# Minibinder mutants against a dTTP/UTP pyrophosphatase

The target is the dTTP/UTP pyrophosphatase of *Pelotomaculum thermopropionicum*.

Target sequence: MKEIVLASSSPRRRDLLKQLGLTFRIMTAGVDETPPGGLTPAEMVEVLAGRKAAAVAGMLEDALVIGADTVVVLNGRVLGKPADREEAAGMLRQLQGTDHTVYTGVAVMDAASKKMQVAHEKTRVFFKSLDEHEIRRYVATGEPMGKAGAYAVQGRAAAFIKGLEGCYTNVVGLPLARLADMLKKFGYNVL

Starting binder sequence: NEDEEEKAAENEREFARLMRILERLILGAPGSGNLQEGYDIRVLLVMAYQNGKDKKLFRKLIKMLEKHLKRNGVDLKDVKKFIKELTDLIESM

Predicted structure:
Amino acid sequence: MKEIVLASSSPRRRDLLKQLGLTFRIMTAGVDETPPGGLTPAEMVEVLAGRKAAAVAGMLEDALVIGADTVVVLNGRVLGKPADREEAAGMLRQLQGTDHTVYTGVAVMDAASKKMQVAHEKTRVFFKSLDEHEIRRYVATGEPMGKAGAYAVQGRAAAFIKGLEGCYTNVVGLPLARLADMLKKFGYNVL
Amino acid sequence: NEDEEEKAAENEREFARLMRILERLILGAPGSGNLQEGYDIRVLLVMAYQNGKDKKLFRKLIKMLEKHLKRNGVDLKDVKKFIKELTDLIESM
Repeated sequence: MKEIVLASSSPRRRDLLKQLGLTFRIMTAGVDETPPGGLTPAEMVEVLAGRKAAAVAGMLEDALVIGADTVVVLNGRVLGKPADREEAAGMLRQLQGTDHTVYTGVAVMDAASKKMQVAHEKTRVFFKSLDEHEIRRYVATGEPMGKAGAYAVQGRAAAFIKGLEGCYTNVVGLPLARLADMLKKFGYNVL
Repeated sequence: NEDEEEKAAENEREFARLMRILERLILGAPGSGNLQEGYDIRVLLVMAYQNGKDKKLFRKLIKMLEKHLKRNGVDLKDVKKFIKELTDLIESM
């Protein structure tokens, strides 16, 4: 079977792929993650996932390369990674007591044939109401840093997430059910 | 039905062939410092193909692609031939 290469340095995506029982290695190519203007969130994450997969596949002769990109969308606005703890608290004030949508794009590219498949998942995430004390204690853990929307669903933020409509692994950073279907199109059966 | 499945398989093979040609055109362009734009347009074409043949979106992407290839110095005969083949496939689907 073809070698699997994950075009992401995200520990969360690494752990999710390990959860599928796949053997793989990690390789990144340092692409610009600024999306083209005028894209919907779904288009944005698919384009960026594809850019990452293609850049790594271009460095390989034979592999299935997996790229991914995740954004958090609240009221039509993309919430990025907070620059500092105060911005993290600000994002959490916006997210508390309401729902938002997480999009993750996935690309699978065969480096030999140049065949590519792209897809996305979207998932609604519902936060509890949080007061200022709860927000500040969460920010103090450091968990918000490096995370779109300033939270990690698989971490301490689980204590204030009421529920999900969609795919849990999508919110973590790699929709495993969608990925498994995509890999089948390249002749790679996970289960 | 069998005829529809066979036509869909033919379209998929032809689209894949054209995407391989596109990859070669992007990599071979004198302005190779603009590879990310080429990759982005390629991804959008794949997405449009997978999501049910939105021909309006395809035509827009084909215009963007033609401009990109010309701007990056791809031989005009190659651009014209490729754009015609891609357009013919999309309009026949």

All structures and effects on binding are computed predictions, and none has been tested by experiment.

## Mutant 1: p.Asp40Met

Asp40, in binder helix 2, forms a salt bridge with target Arg51 and rests against target Pro36 and Val47. With methionine there, the model rates the mutant much less likely to bind than the starting design, which remains the running best. No reliable pose emerges, probably because an uncharged side chain cannot pair with Arg51.

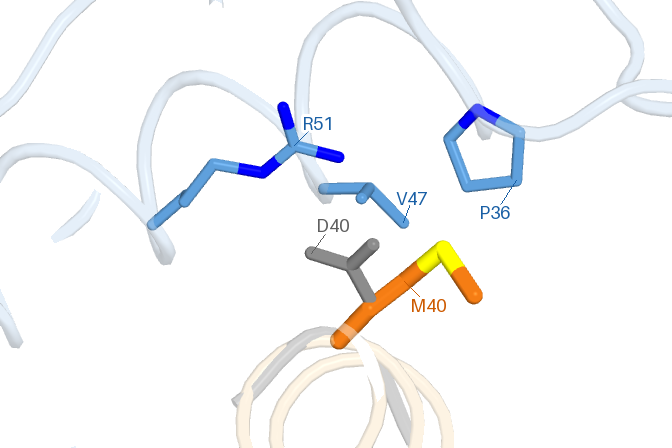
The p.Asp40Met mutant laid onto the earlier pose, with the old side chain gray, the new one orange, and target Pro36, Val47 and Arg51 blue. Only one of the repeated predictions is pictured each time, with dashes for its possible hydrogen bonds; the text counts only contacts that most of the models share.

## Mutant 2: p.Ala16Gln

Ala16, in binder helix 1, has no persistent target contact. Glutamine leaves the predicted likelihood of binding about the same, and the running best stands. Gln16 reaches target Lys115, but binder Arg20 loses target Ser113, binder Tyr39 loses target Ala54, and binder Gln36 loses its hydrogen bond to the backbone of target Asp32. The gain and losses may cancel.

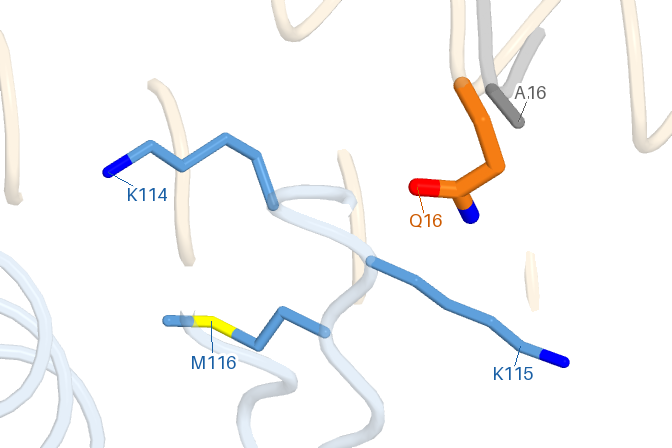
The p.Ala16Gln site with target Lys114, Lys115 and Met116.

## Mutant 3: p.Val46Pro

Val46, in binder helix 2, only grazes target Met116 and Val118. By the model, the proline mutant is about as likely to bind as the running best, and it is not kept.

Pro46 makes no lasting contact, and the pose shifts. Binder Leu27, Tyr39 and Val43 gain contacts with target Lys114, Met109 and Glu46, respectively. Binder Arg20 and Glu23 part from target Ser113 and Lys114, and the hydrogen bond from binder Gln36 to target Asp32 disappears. Proline usually strains a helix, but the rearrangement may compensate.

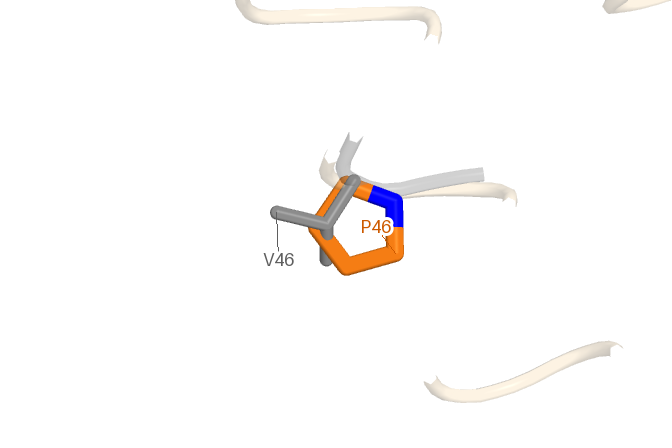
The p.Val46Pro site, with the old binder laid onto the new pose and no target residue close enough to draw.

## Mutant 4: p.Val46Asp

The same valine, lightly touching target Met116 and Val118, now becomes aspartate. This mutant is less likely to bind in the model and is dropped. Its placement is uncertain, perhaps because a charge is costly to shield from water beside two nonpolar residues.

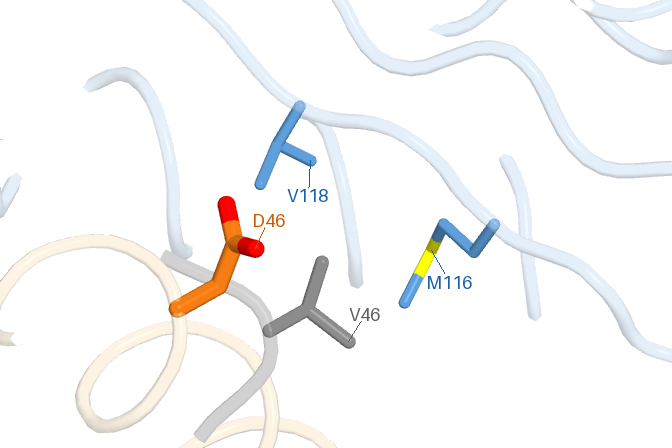
The p.Val46Asp site with target Met116 and Val118.

## Mutant 5: p.Glu23Ala

Glu23, in binder helix 1, lies against target Lys114. Trimming it to alanine makes binding less likely, by the model, so the running best is unchanged. No dependable pose is found. A methyl group is plausibly too short to reach this part of the target.

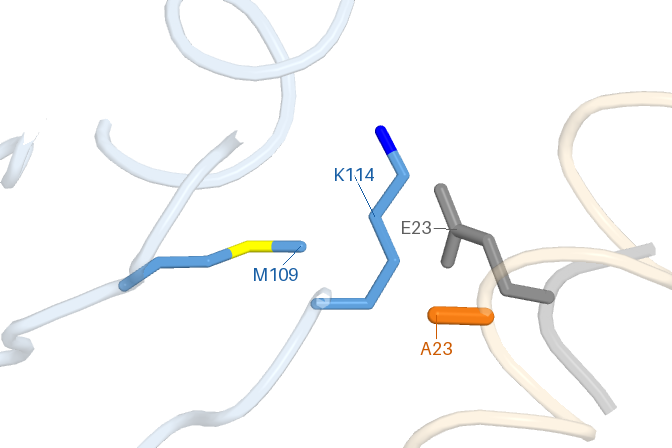
The p.Glu23Ala site with target Met109 and Lys114.

## Mutant 6: p.Phe58Leu

Phe58, in binder helix 3, has no regular contact with the target. The leucine mutant is predicted to be less likely to bind and is set aside. It has no well-defined pose, and interface contacts do not explain why. The aromatic ring may support the binder's own fold.

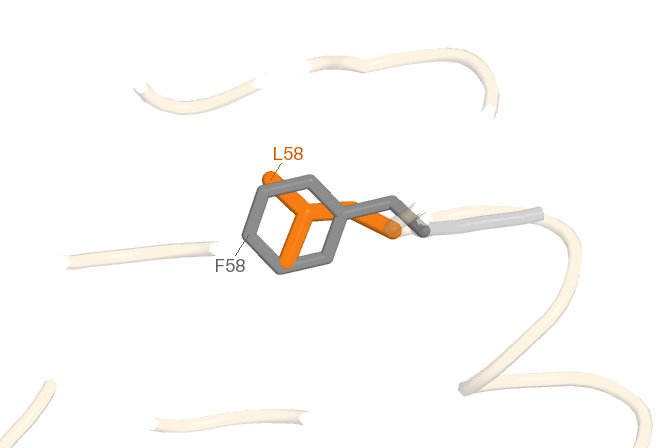
The p.Phe58Leu site, with no target residue within drawing range.

## Mutant 7: p.Leu65Val

Leu65, also in binder helix 3, likewise lacks a stable target contact. With valine, the model finds the binder more likely to bind, and this mutant becomes the running best. Val65 does not engage the target either, so contacts leave the gain unexplained. A change in packing among the binder's helices is one possibility.

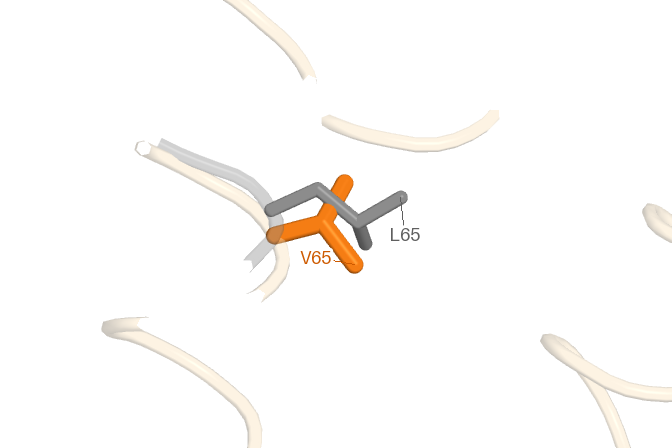
The p.Leu65Val site, with no target residue near enough to show.

## Mutant 8: p.Gln50Ile

In the running best, now carrying Val65, Gln50 of helix 2 touches target Gln117 and hydrogen-bonds to the backbone of target Val118. Isoleucine makes predicted binding much less likely and is rejected. The model cannot place the mutant reliably, consistent with a hydrocarbon side chain being unable to make that hydrogen bond.

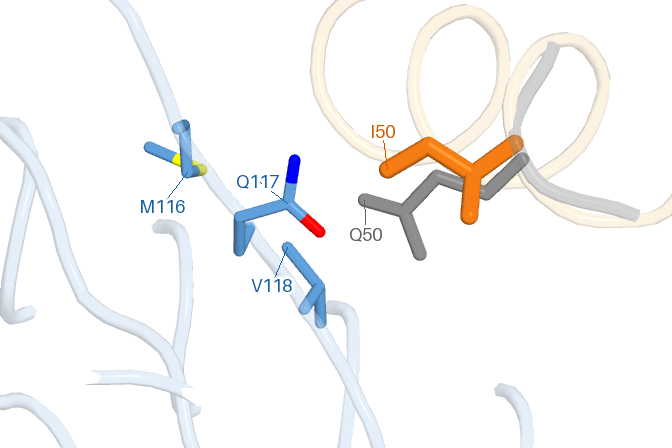
The p.Gln50Ile site with target Met116, Gln117 and Val118.

## Mutant 9: p.Gln50Trp

Tryptophan next replaces binder Gln50 beside target Gln117 and Val118. By the model, this mutant is far less likely to bind than the running best, and it is discarded. No convincing complex forms. Tryptophan can donate a hydrogen bond, but its bulky, rigid ring probably cannot present the donor as glutamine does.

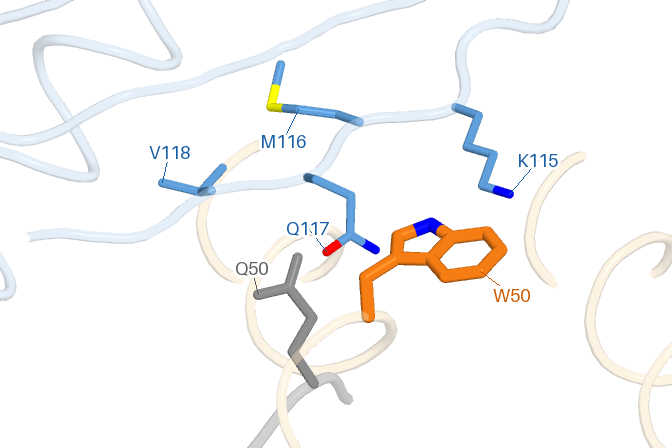
The p.Gln50Trp site with target Lys115, Met116, Gln117 and Val118.

## Mutant 10: p.Glu23Val

In the running best, Glu23 both touches target Lys114 and forms a salt bridge with it. Valine sharply lowers the computed likelihood of binding and is not retained. The pose is unresolved. Like alanine, valine may remove the charge pair while reaching too little of the target to compensate, and its branching also suits helices poorly.

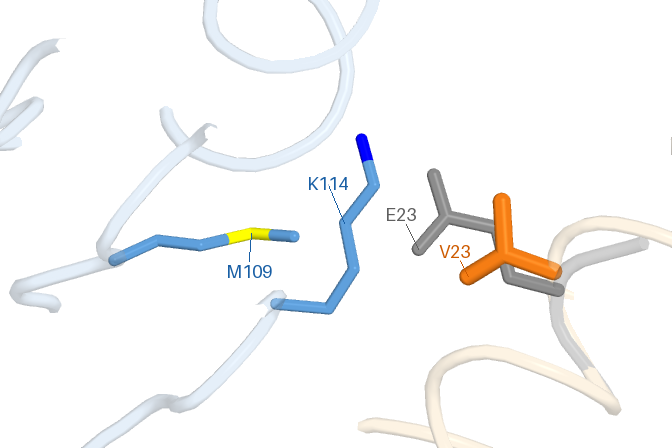
The p.Glu23Val site with target Met109 and Lys114.

## Mutant 11: p.Gln50Thr

This mutation puts a small polar residue in place of binder Gln50, the partner of target Gln117 and the Val118 backbone. The model judges binding much less likely, so glutamine stays. The mutant finds no settled position, and its hydroxyl presumably sits too close to the helix to span the gap.

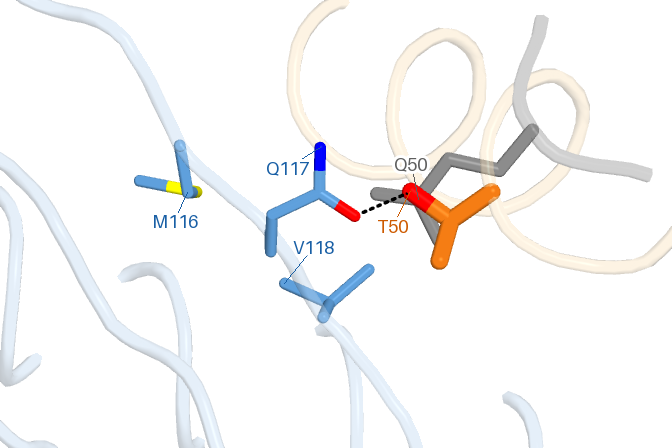
The p.Gln50Thr site with target Met116, Gln117 and Val118.

## Mutant 12: p.Arg42Lys

Arg42, in binder helix 2, contacts target Met109 and hydrogen-bonds to the backbone of target Lys114. The lysine mutant is far less likely to bind, by the model, and is dropped. It yields no trustworthy pose despite keeping the charge, which suggests that arginine's flat guanidinium group and multiple donors matter.

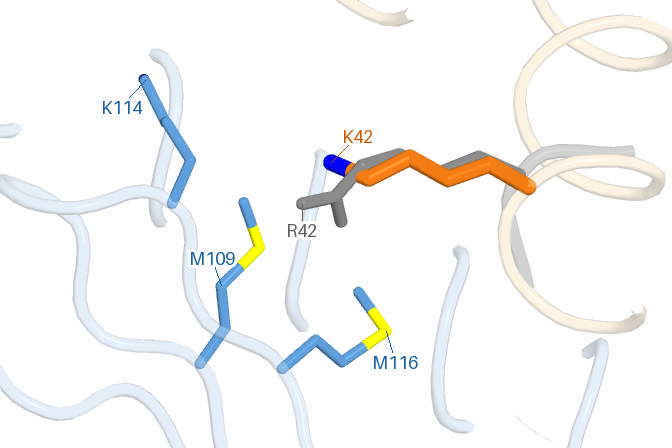
The p.Arg42Lys site with target Met109, Lys114 and Met116.

## Mutant 13: p.Glu23Phe

Phenylalanine replaces binder Glu23, which lies against target Lys114 and pairs with its charge. The model rates this mutant much more likely to bind, and it becomes the running best, with Val65 retained.

Phe23 itself has no consistent target contact. Binder Tyr39, Met47 and Leu57 gain contacts with target Arg51, Val47 and Glu43, respectively, while binder Arg20 loses target Lys114 and binder Asp40 and Leu44 lose target Val47. The large ring may help seat the helices, although these contacts do not clearly explain so large a gain.

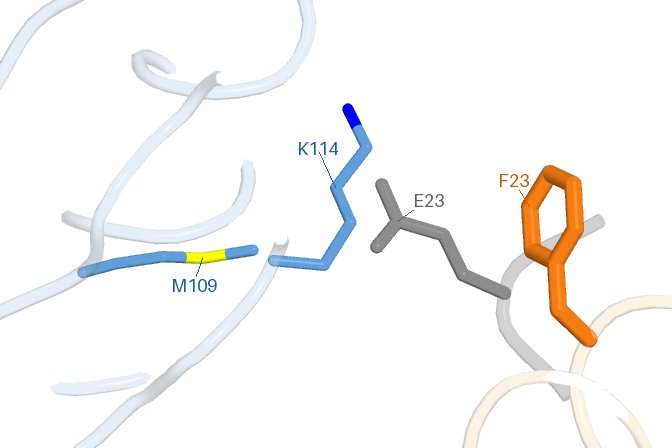
The p.Glu23Phe site with target Met109 and Lys114.

## Mutant 14: p.Gln50Glu

Binder Gln50, still touching target Gln117 and bonded to the Val118 backbone, becomes the similarly shaped glutamate. Binding is predicted to be far less likely, and the running best holds. No reliable arrangement results. A carboxylate cannot donate a hydrogen bond, so this and the other substitutions here suggest a need for a donor with glutamine's reach and shape.

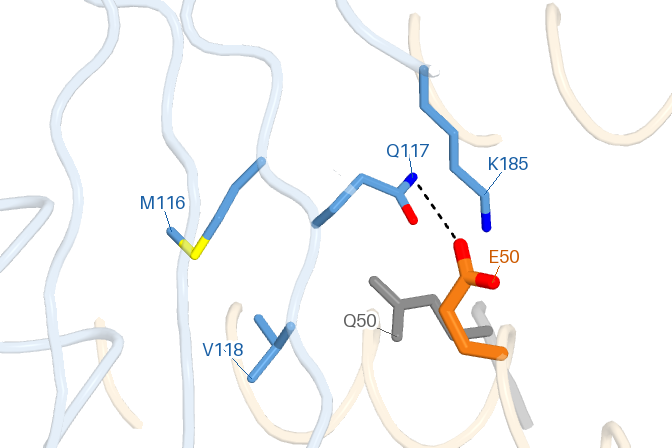
The p.Gln50Glu site with target Met116, Gln117, Val118 and Lys185.

## Mutant 15: p.Ala16Gln

Binder Ala16, still without a persistent target contact, again becomes glutamine, now alongside Phe23 and Val65. The mutant is more likely to bind, by the model, and takes over as the running best.

Gln16 only brushes target Lys115. However, binder Arg20 regains target Lys114, and binder Phe23 settles against target Ala54 and Gly58. Binder Tyr39, Arg42 and Val46 lose contacts with target Arg51, Met109 and Met116, respectively. Since this mutation is neutral in the starting design, its benefit may come from helping helix 1 bring Phe23 onto the target.

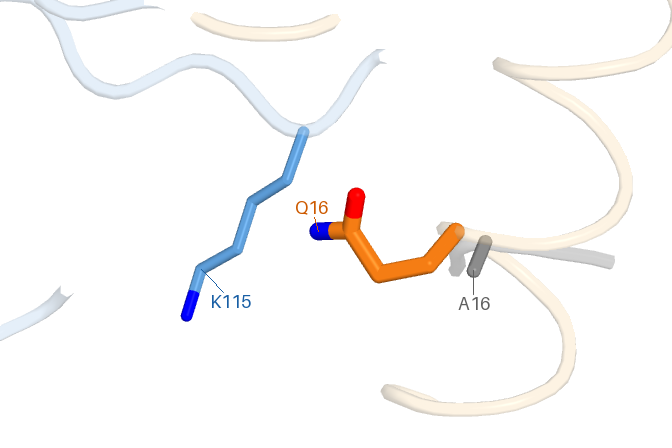
The p.Ala16Gln site with target Lys115.

## Combined mutations: p.Ala16Gln, p.Glu23Phe and p.Leu65Val

The best design overall carries these three mutations. The model places it confidently and rates it much more likely to bind than the starting design.

Final binder sequence: NEDEEEKAAENEREFQRLMRILFRLILGAPGSGNLQEGYDIRVLLVMAYQNGKDKKLFRKLIKMVEKHLKRNGVDLKDVKKFIKELTDLIESM

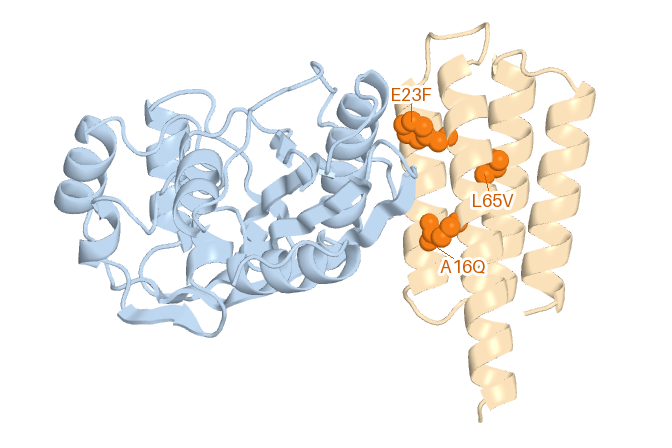
The whole final complex, with the target pale blue, the binder pale orange and the side chains that differ from the start as orange spheres.

## What the target wants from a binder

The predictions favor precise polar contacts from binder helix 2: Asp40 paired with target Arg51, and Arg42 and Gln50 hydrogen-bonded to the target backbone at Lys114 and Val118. Among them, binder Val43, Leu44 and Met47 cover target Val47, while binder Gln36 meets target Asp32 and binder Tyr39 meets target Ala54 and Ala55. These supporting positions are untested by mutation.

On helix 1, the predictions favor a large aromatic residue at position 23, where phenylalanine finally lies against target Ala54, Gly58, Met109 and Lys114. Glutamine at position 16 helps once Phe23 and Val65 are present. On helix 3, Phe58 and Val65 are preferred, apparently for indirect reasons.

The changes to avoid, by the model, are short side chains at binder position 23, a negative charge at 46 and loss of the acid at 40. Even conservative replacements of the backbone-binding residues, lysine for Arg42 or glutamate for Gln50, make predicted binding much less likely.